User: The target is a carrier domain-containing protein from Pyrobaculum.

Target sequence: MSVDIRVLAKLVASKVGEEPVDLDKILESIGVEMSWIDKITLVQNMEDIEAVYHAVSGKILIRRINH

Starting nanobody, numbered sequentially along the chain: QVQLVESGGGLVQAGGSLRLSCAASGLTSRGSAMAWFRRAPGKEREFVAAIRRSSGITYYADSVKGRFTISRDHAKNTVSLQMNSLRPEDTAVYYCAAVRIFVEDSGYDPSNWDYWGQGTRVTVSA

In silico complex, binder last:
């Protein structure tokens, strides 16, 4: 990905509401493919987002932190 | 960047209560969960309790359920552990921990937590 990871993290976070959503669904909606390692890095750069990893399914669910 | 500072430890008689606090800095926008772990003399760290930042869902080790309560103060970005009905076996150094990505199925494992405080000592006398 040639885009700054911080810019991409803000874009992805802007599409996240209060309901948990699969990170892969958001990435798919904006036409982005990422390795597992890059997904972890992306999430680490998100602000005001709760991230939960479900190891059995391999999914990262994200939602906006309410404050 | 992220710093966790525990307080509230001390010496208390069995049956008594203590309240631990953990102040976090640098975490407010990026943390997903906070937890308490403890290490008794000669033992490995073990999970005590955790709380998710957004949902407020709490998790407890079986050994402390009904006696300990984890809570958080959104405004101060702190987490607390109210410890009631203390027993000598609760004697340990208590550590605050935090994580960016919470691994729900394995939150008990210390290796899944990114940030750690230095610990506060709790001694429960018979």
């Amino acid at each position: 990905m040639s885009v700054d990871i911080r810019v991409l993290a803000k874009l992805v976070a802007s599409k996240v509401g209060e309901e948990p959503v699969d990170l892969d669904k958001i990435l798919e909606s904006i036409g982005v493919e990422m390795s597992w390692i890059d997904k972890i890095t992306l999430v680490q750069n998100m602000e005001d987002i709760e991230a939960v990893y479900h190891a059995v399914s391999g999914k990262i669910l994200i939602r906006r932190i309410n404050h | 960047q992220v710093q966790l500072v525990e307080s509230g430890g001390g010496l208390v008689q069995a049956g008594g209560s203590l309240r631990l606090s953990c102040a976090a800095s640098g975490l407010t926008s990026r943390g997903s969960a906070m937890a308490w772990f403890r290490r008794a003399p000669g033992k490995e760290r073990e999970f005590v309790a955790a709380i998710r930042r957004s949902s407020g869902i709490t998790y407890y080790a079986d050994s402390v359920k009904g006696r300990f309560t984890i809570s958080r103060d959104h405004a101060k970005n702190t987490v607390s552990l109210q410890m009631n009905s203390l027993r000598p076996e609760d004697t340990a150094v208590y550590y605050c921990a935090a994580v960016r990505i919470f691994v729900e199925d394995s939150g008990y494992d210390p290796s899944n937590w990114d940030y750690w405080g230095q610990g506060t000592r709790v001694t429960v006398s018979a």

Reply: All structures and binding outcomes here are computed predictions, not measurements.

User: The first round is S54G in CDR2. Binder S54 lies against the target's E50, R63 and I65, hydrogen bonding to E50, R63 and the R64 backbone. What happens?

Reply: Predicted affinity rises, and this becomes the current lead. G54 keeps only the backbone bond to E50, but binder S55 gains a hydrogen bond to that glutamate. Glycine's flexibility may let its neighbour settle into place.

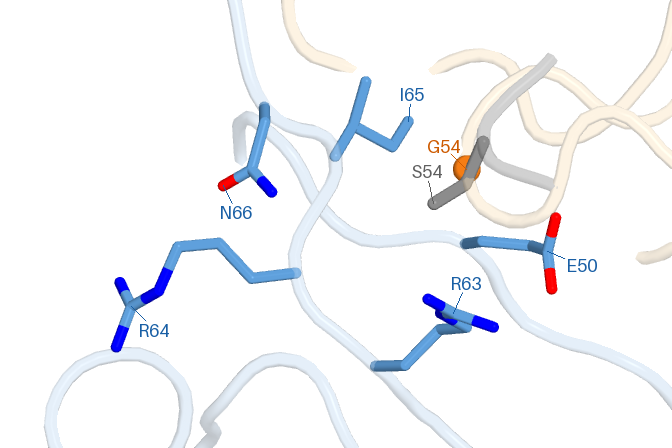
S54G beside target E50, R63, R64 and I65, with the old side chain gray, the new residue orange and the target blue. In every panel, a dashed line is a polar contact in that particular model; the description keeps to bonds found in a majority of the models.

User: What about R53W/R100K? Binder R53 rests on target I65, while R100 meets target Q44 and bonds to its backbone.

Reply: The pair is predicted to be very damaging. No reliable binding arrangement emerges, so the blame cannot be divided between the bulky ring and the shorter cation.

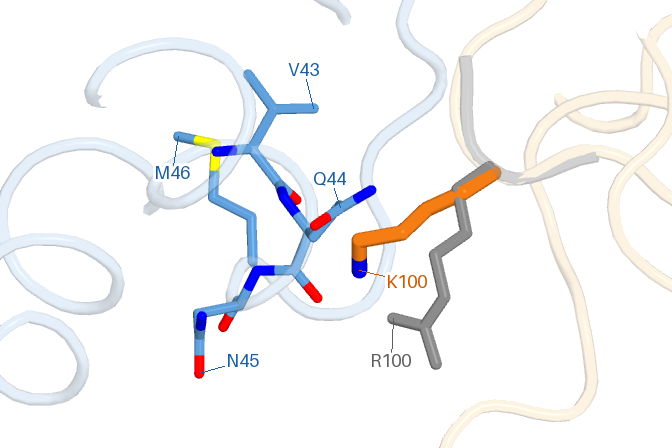
R100K overlaid on the earlier pose, near target V43 through M46.

User: And G54E/S55Y? Both binder residues hydrogen bond to target E50.

Reply: Predicted affinity falls sharply, leaving no dependable model of the complex. A new carboxylate might repel E50, or tyrosine might crowd the turn.

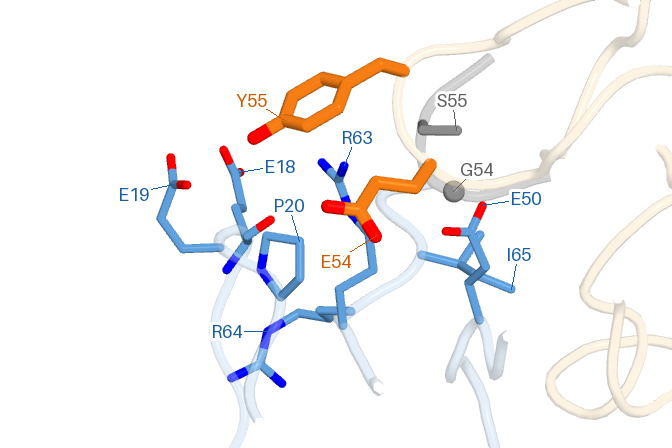
G54E/S55Y placed on the earlier pose, with target E50, R63 and I65.

User: Does S55E alone matter, given that serine's bonds to target E50?

Reply: It is predicted to be tolerated, with about the same affinity, so the current lead stays. E55 gives up E50 for a salt bridge with target R63, plausibly an even trade.

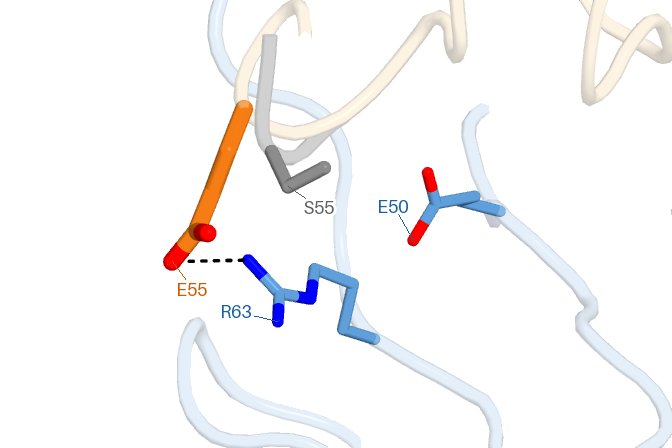
S55E with target E50 and R63.

User: Next is S32P/E104P. Binder S32 touches target E50 and bonds to the A51 backbone. Binder E104 pairs backbones with target Y53 and bonds to H54.

Reply: This is expected to be a much weaker binder, and its placement is uncertain. Proline lacks a backbone NH and restricts the chain, which could disrupt either site.

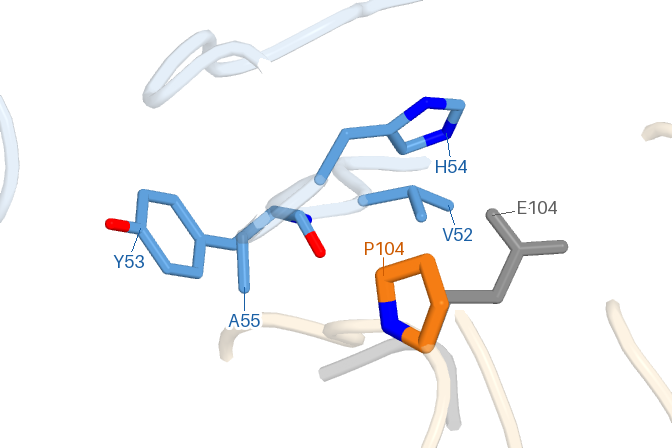
E104P superimposed on the earlier pose, beside target V52 through A55.

User: How does T28H/G31V fare in CDR1? T28 only grazes target D48, and G31 brushes target I49 and I65.

Reply: It is predicted to be advantageous, and both edits enter the current lead. H28 has no lasting contact, and V31 still only brushes the same isoleucines. Elsewhere, binder I101 gains target Q44, while binder H74 leaves target H67. These contacts do not clearly explain the gain.

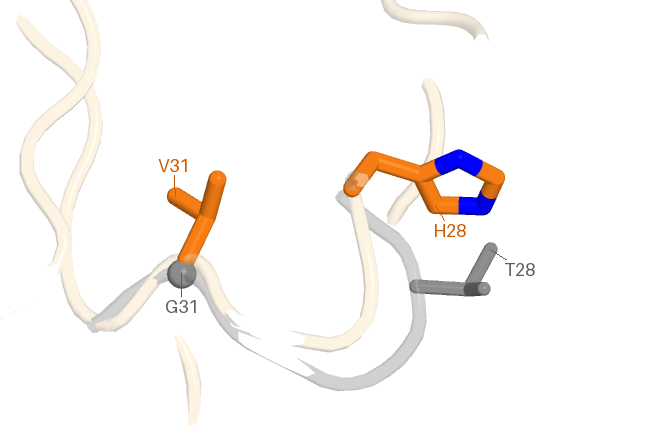
T28H/G31V, with no target residue near enough to draw.

User: Now I101M/F102A in CDR3. I101 nestles among target I40, V43, Q44 and A51. F102 covers target V52 and pairs backbones with A51 and Y53.

Reply: Predicted affinity drops steeply, with no convincing bound structure. Losing the branched side chain, the aromatic ring or both probably undermines the hydrophobic packing.

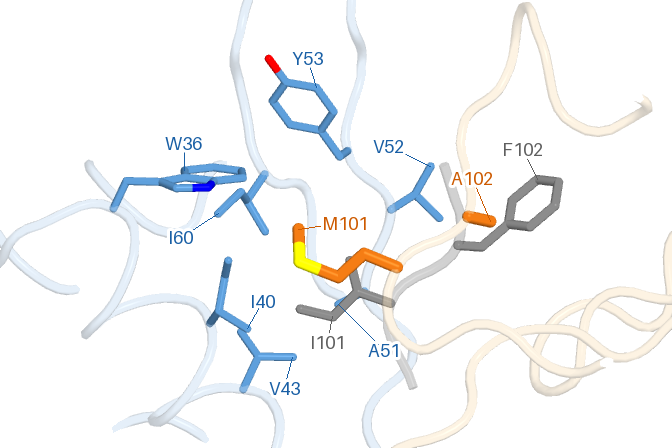
I101M/F102A among target I40, V43, A51, V52 and Y53.

User: What if I101L alone replaces the isoleucine on that patch?

Reply: A weaker binder is expected. L101 contacts target W36, A51, V52, Y53 and I60 as the nanobody shifts, and binder S29 loses its bonds to target E47 and D48. Leucine is the same size, so side-chain shape seems to matter.

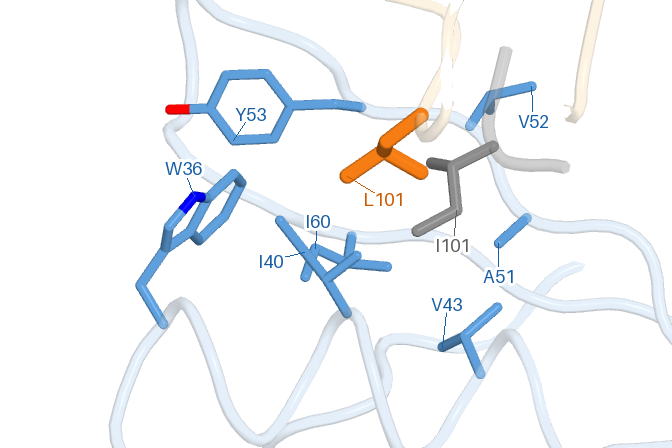
I101L with target W36, I40, V43, A51, Y53 and I60.

User: And I101F, at the same site by target I40 and V43?

Reply: Here predicted affinity falls a long way, and the contacts cannot be assigned reliably. The ring may be too large for a space that suits isoleucine.

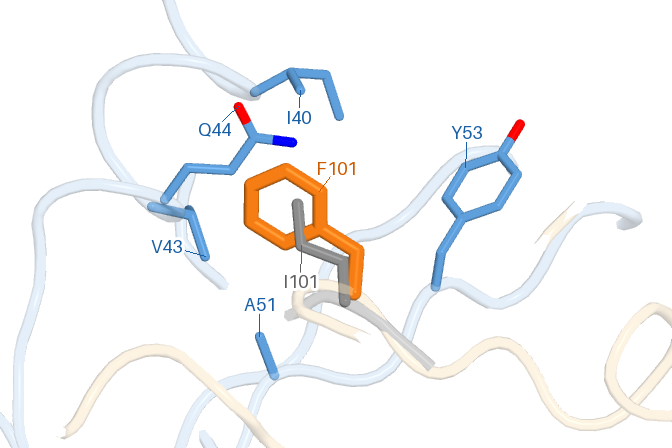
I101F set onto the earlier pose, near target I40, V43, Q44 and A51.

User: Consider F102Y/E104W. Both binder residues pair with the target strand, F102 also touching V52 and E104 engaging H54.

Reply: Together they are predicted to be severely damaging, and no trustworthy complex results. Added bulk or loss of the H54 hydrogen bond could be responsible.

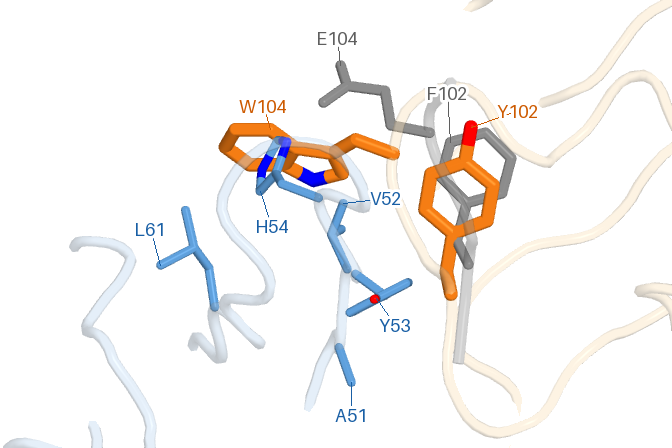
F102Y/E104W overlaid on the earlier pose, along target A51 through H54.

User: What does R52Q/D105G do? Binder R52 forms a salt bridge with target E50, and D105 skims target A55 and V56.

Reply: It greatly lowers predicted affinity and leaves the binding geometry unresolved. Glutamine cannot keep the charge pair, though glycine might also loosen CDR3.

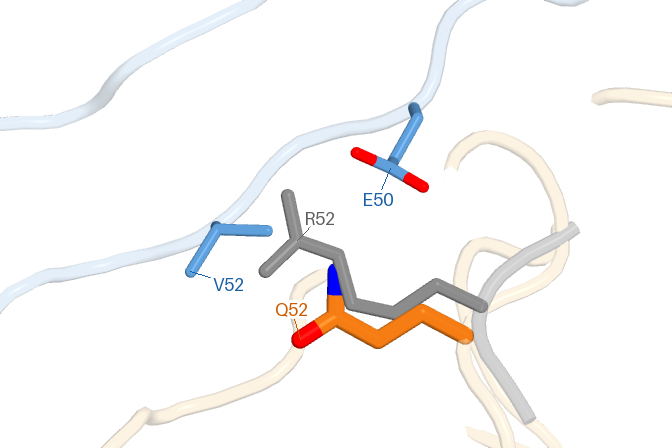
R52Q beside target E50 and V52.

User: How about S55G/D109L? Binder S55 bonds to target E50, whereas D109 has no consistent target partner.

Reply: The expected result is a far weaker binder. G55 loses E50 and hardly reaches target R63. Binder R52 now sits near that like-charged arginine, and S29 loses its bonds to target E47 and D48. New hydrogen bonds from binder R30 and R53 apparently cannot compensate. Either edit could contribute.

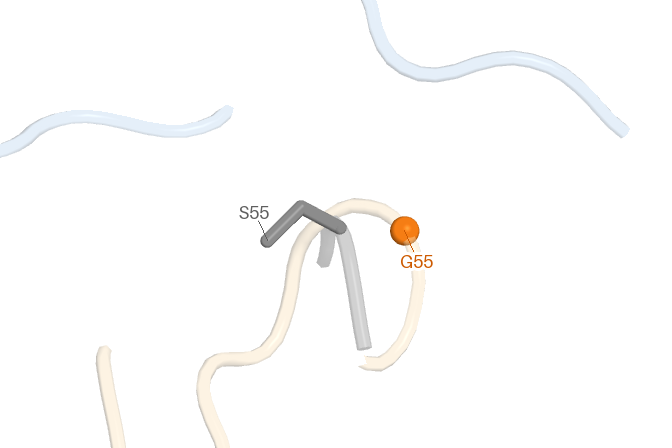
S55G with the old binder overlaid on the new pose, and no target residue close enough to show.

User: Suppose S55L alone replaces that partner of target E50?

Reply: Predicted affinity plunges, with no credible docking. Serine can bond to E50 and glutamate to target R63, but leucine's side chain does neither, suggesting this position needs a polar partner for those charges.

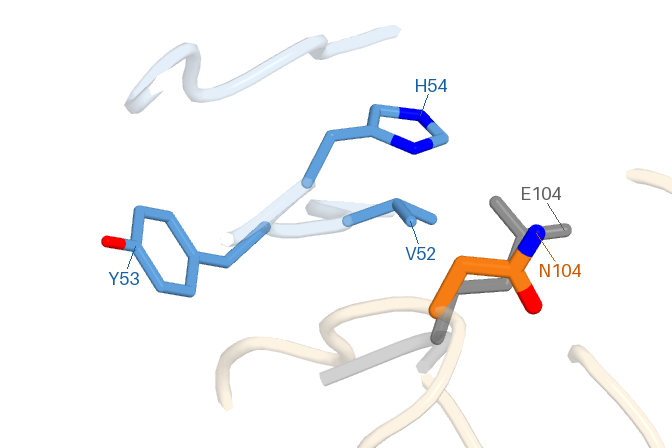
S55L placed on the earlier pose, by target E50 and R63.

User: Then R100S/E104N? Binder R100 leans on target Q44, and E104 bonds to target Y53 and H54.

Reply: This combination is predicted to be highly damaging. With no reliable structure the cause is unclear, although the shorter side chains may fall short of their partners.

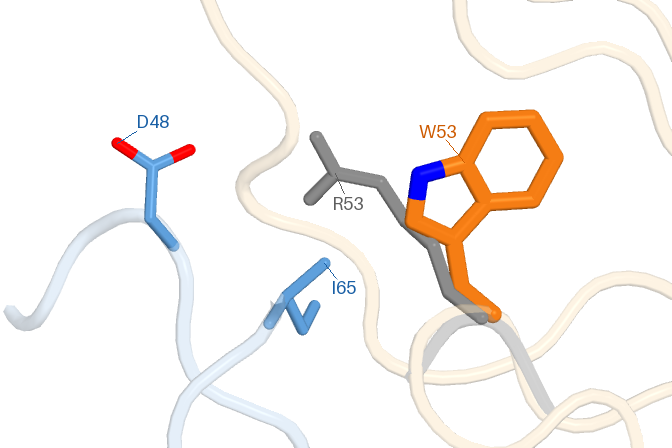
E104N superimposed on the earlier pose, with target V52, Y53 and H54.

User: What of R53W/W113F? Binder R53 touches target I65, and W113 makes no regular target contact.

Reply: It is expected to bind far more weakly, without a settled orientation. Both pairs containing R53W fare poorly, which casts suspicion on that edit without isolating it.

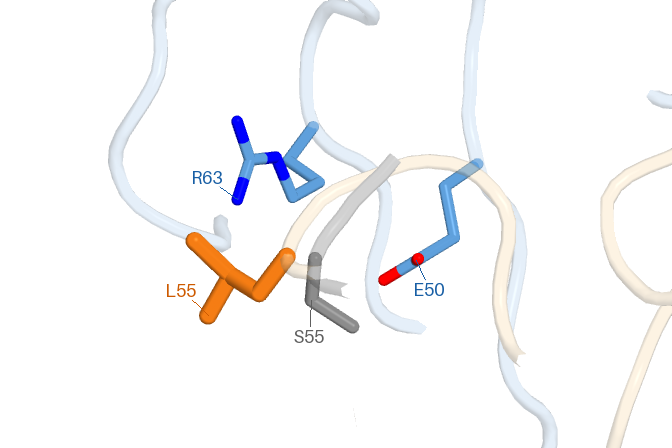
R53W set onto the earlier pose, near target D48 and I65.

User: The next round is H28T/R100Q. Binder H28 has no stable contact, and R100 lies against target Q44.

Reply: A stronger binder is expected, and it becomes the current lead. The restored T28 still lacks a steady partner. Q100 touches Q44 and hydrogen bonds to its backbone, while binder I101 loses its Q44 contact. The added bond may help, but the edits' effects cannot be separated.

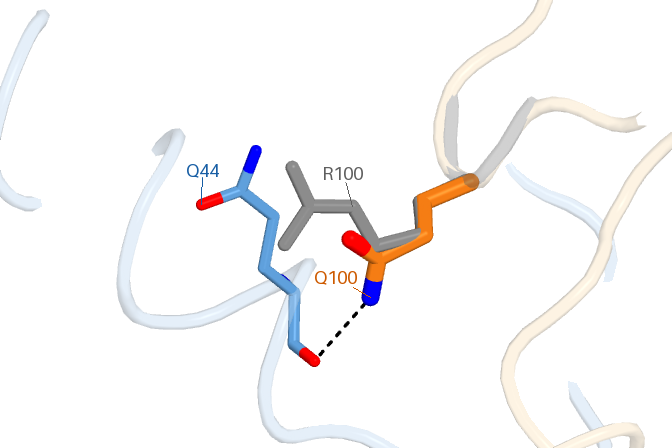
R100Q beside target Q44.

User: And G54L/F102L? Binder G54 bonds through its backbone to target E50, and F102 lines target A51, V52 and Y53.

Reply: Predicted affinity falls heavily, so the current lead stands. L54 presses against target D48, E50 and I65, while L102 keeps only the Y53 backbone pairing. The nanobody moves, detaching its S29 from target E47 and D48 and bringing its R52 near target R63. Those changes likely outweigh the new packing.

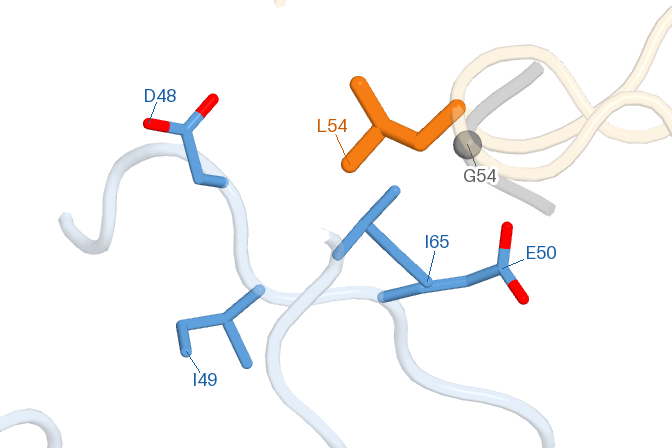
G54L with the old binder laid onto the new pose, near target D48, E50 and I65.

User: Which design is best overall, and what does this target want?

Reply: The best carries G31V/S54G/R100Q and is expected to be a much stronger binder than the start.

Its sequence: QVQLVESGGGLVQAGGSLRLSCAASGLTSRVSAMAWFRRAPGKEREFVAAIRRGSGITYYADSVKGRFTISRDHAKNTVSLQMNSLRPEDTAVYYCAAVQIFVEDSGYDPSNWDYWGQGTRVTVSA

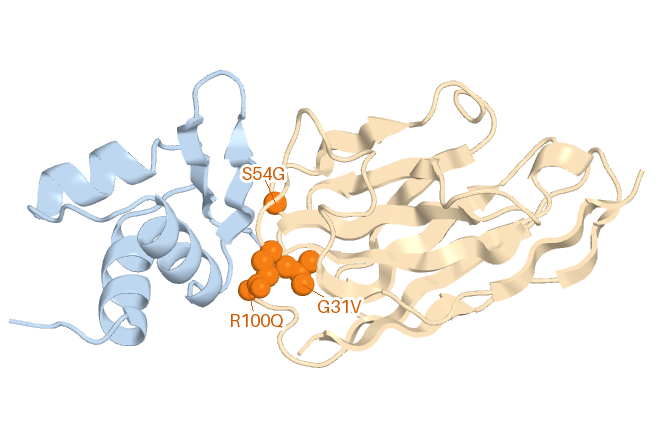
The whole final complex, with the target pale blue, the binder pale orange and side chains differing from the start as orange spheres.

The predictions favor a CDR3 that runs along the target strand, with F102 and E104 pairing backbones with target A51 and Y53. The side chains of F102, V103 and E104 meet target V52, Y53 and H54 respectively. Binder position 101 prefers isoleucine over leucine or phenylalanine against target I40, V43 and A51, and glutamine fits at 100, bonding to target Q44.

They also favor polar partners for the target's acidic residues. Binder R30 and R52 form salt bridges with target E47 and E50 respectively, while S29 bonds to target E47 and D48, and nearby S32 to the target's A51 backbone. CDR2 does best with glycine at 54 and serine or glutamate at 55, with R53 resting on target I65.

The predictions argue against leucine at 55 and against reshaping 101. Less certainly, since the evidence comes from paired edits, they discourage bulk at 53 and 54, proline at 32, removing the charge at 52, and replacing F102 or E104.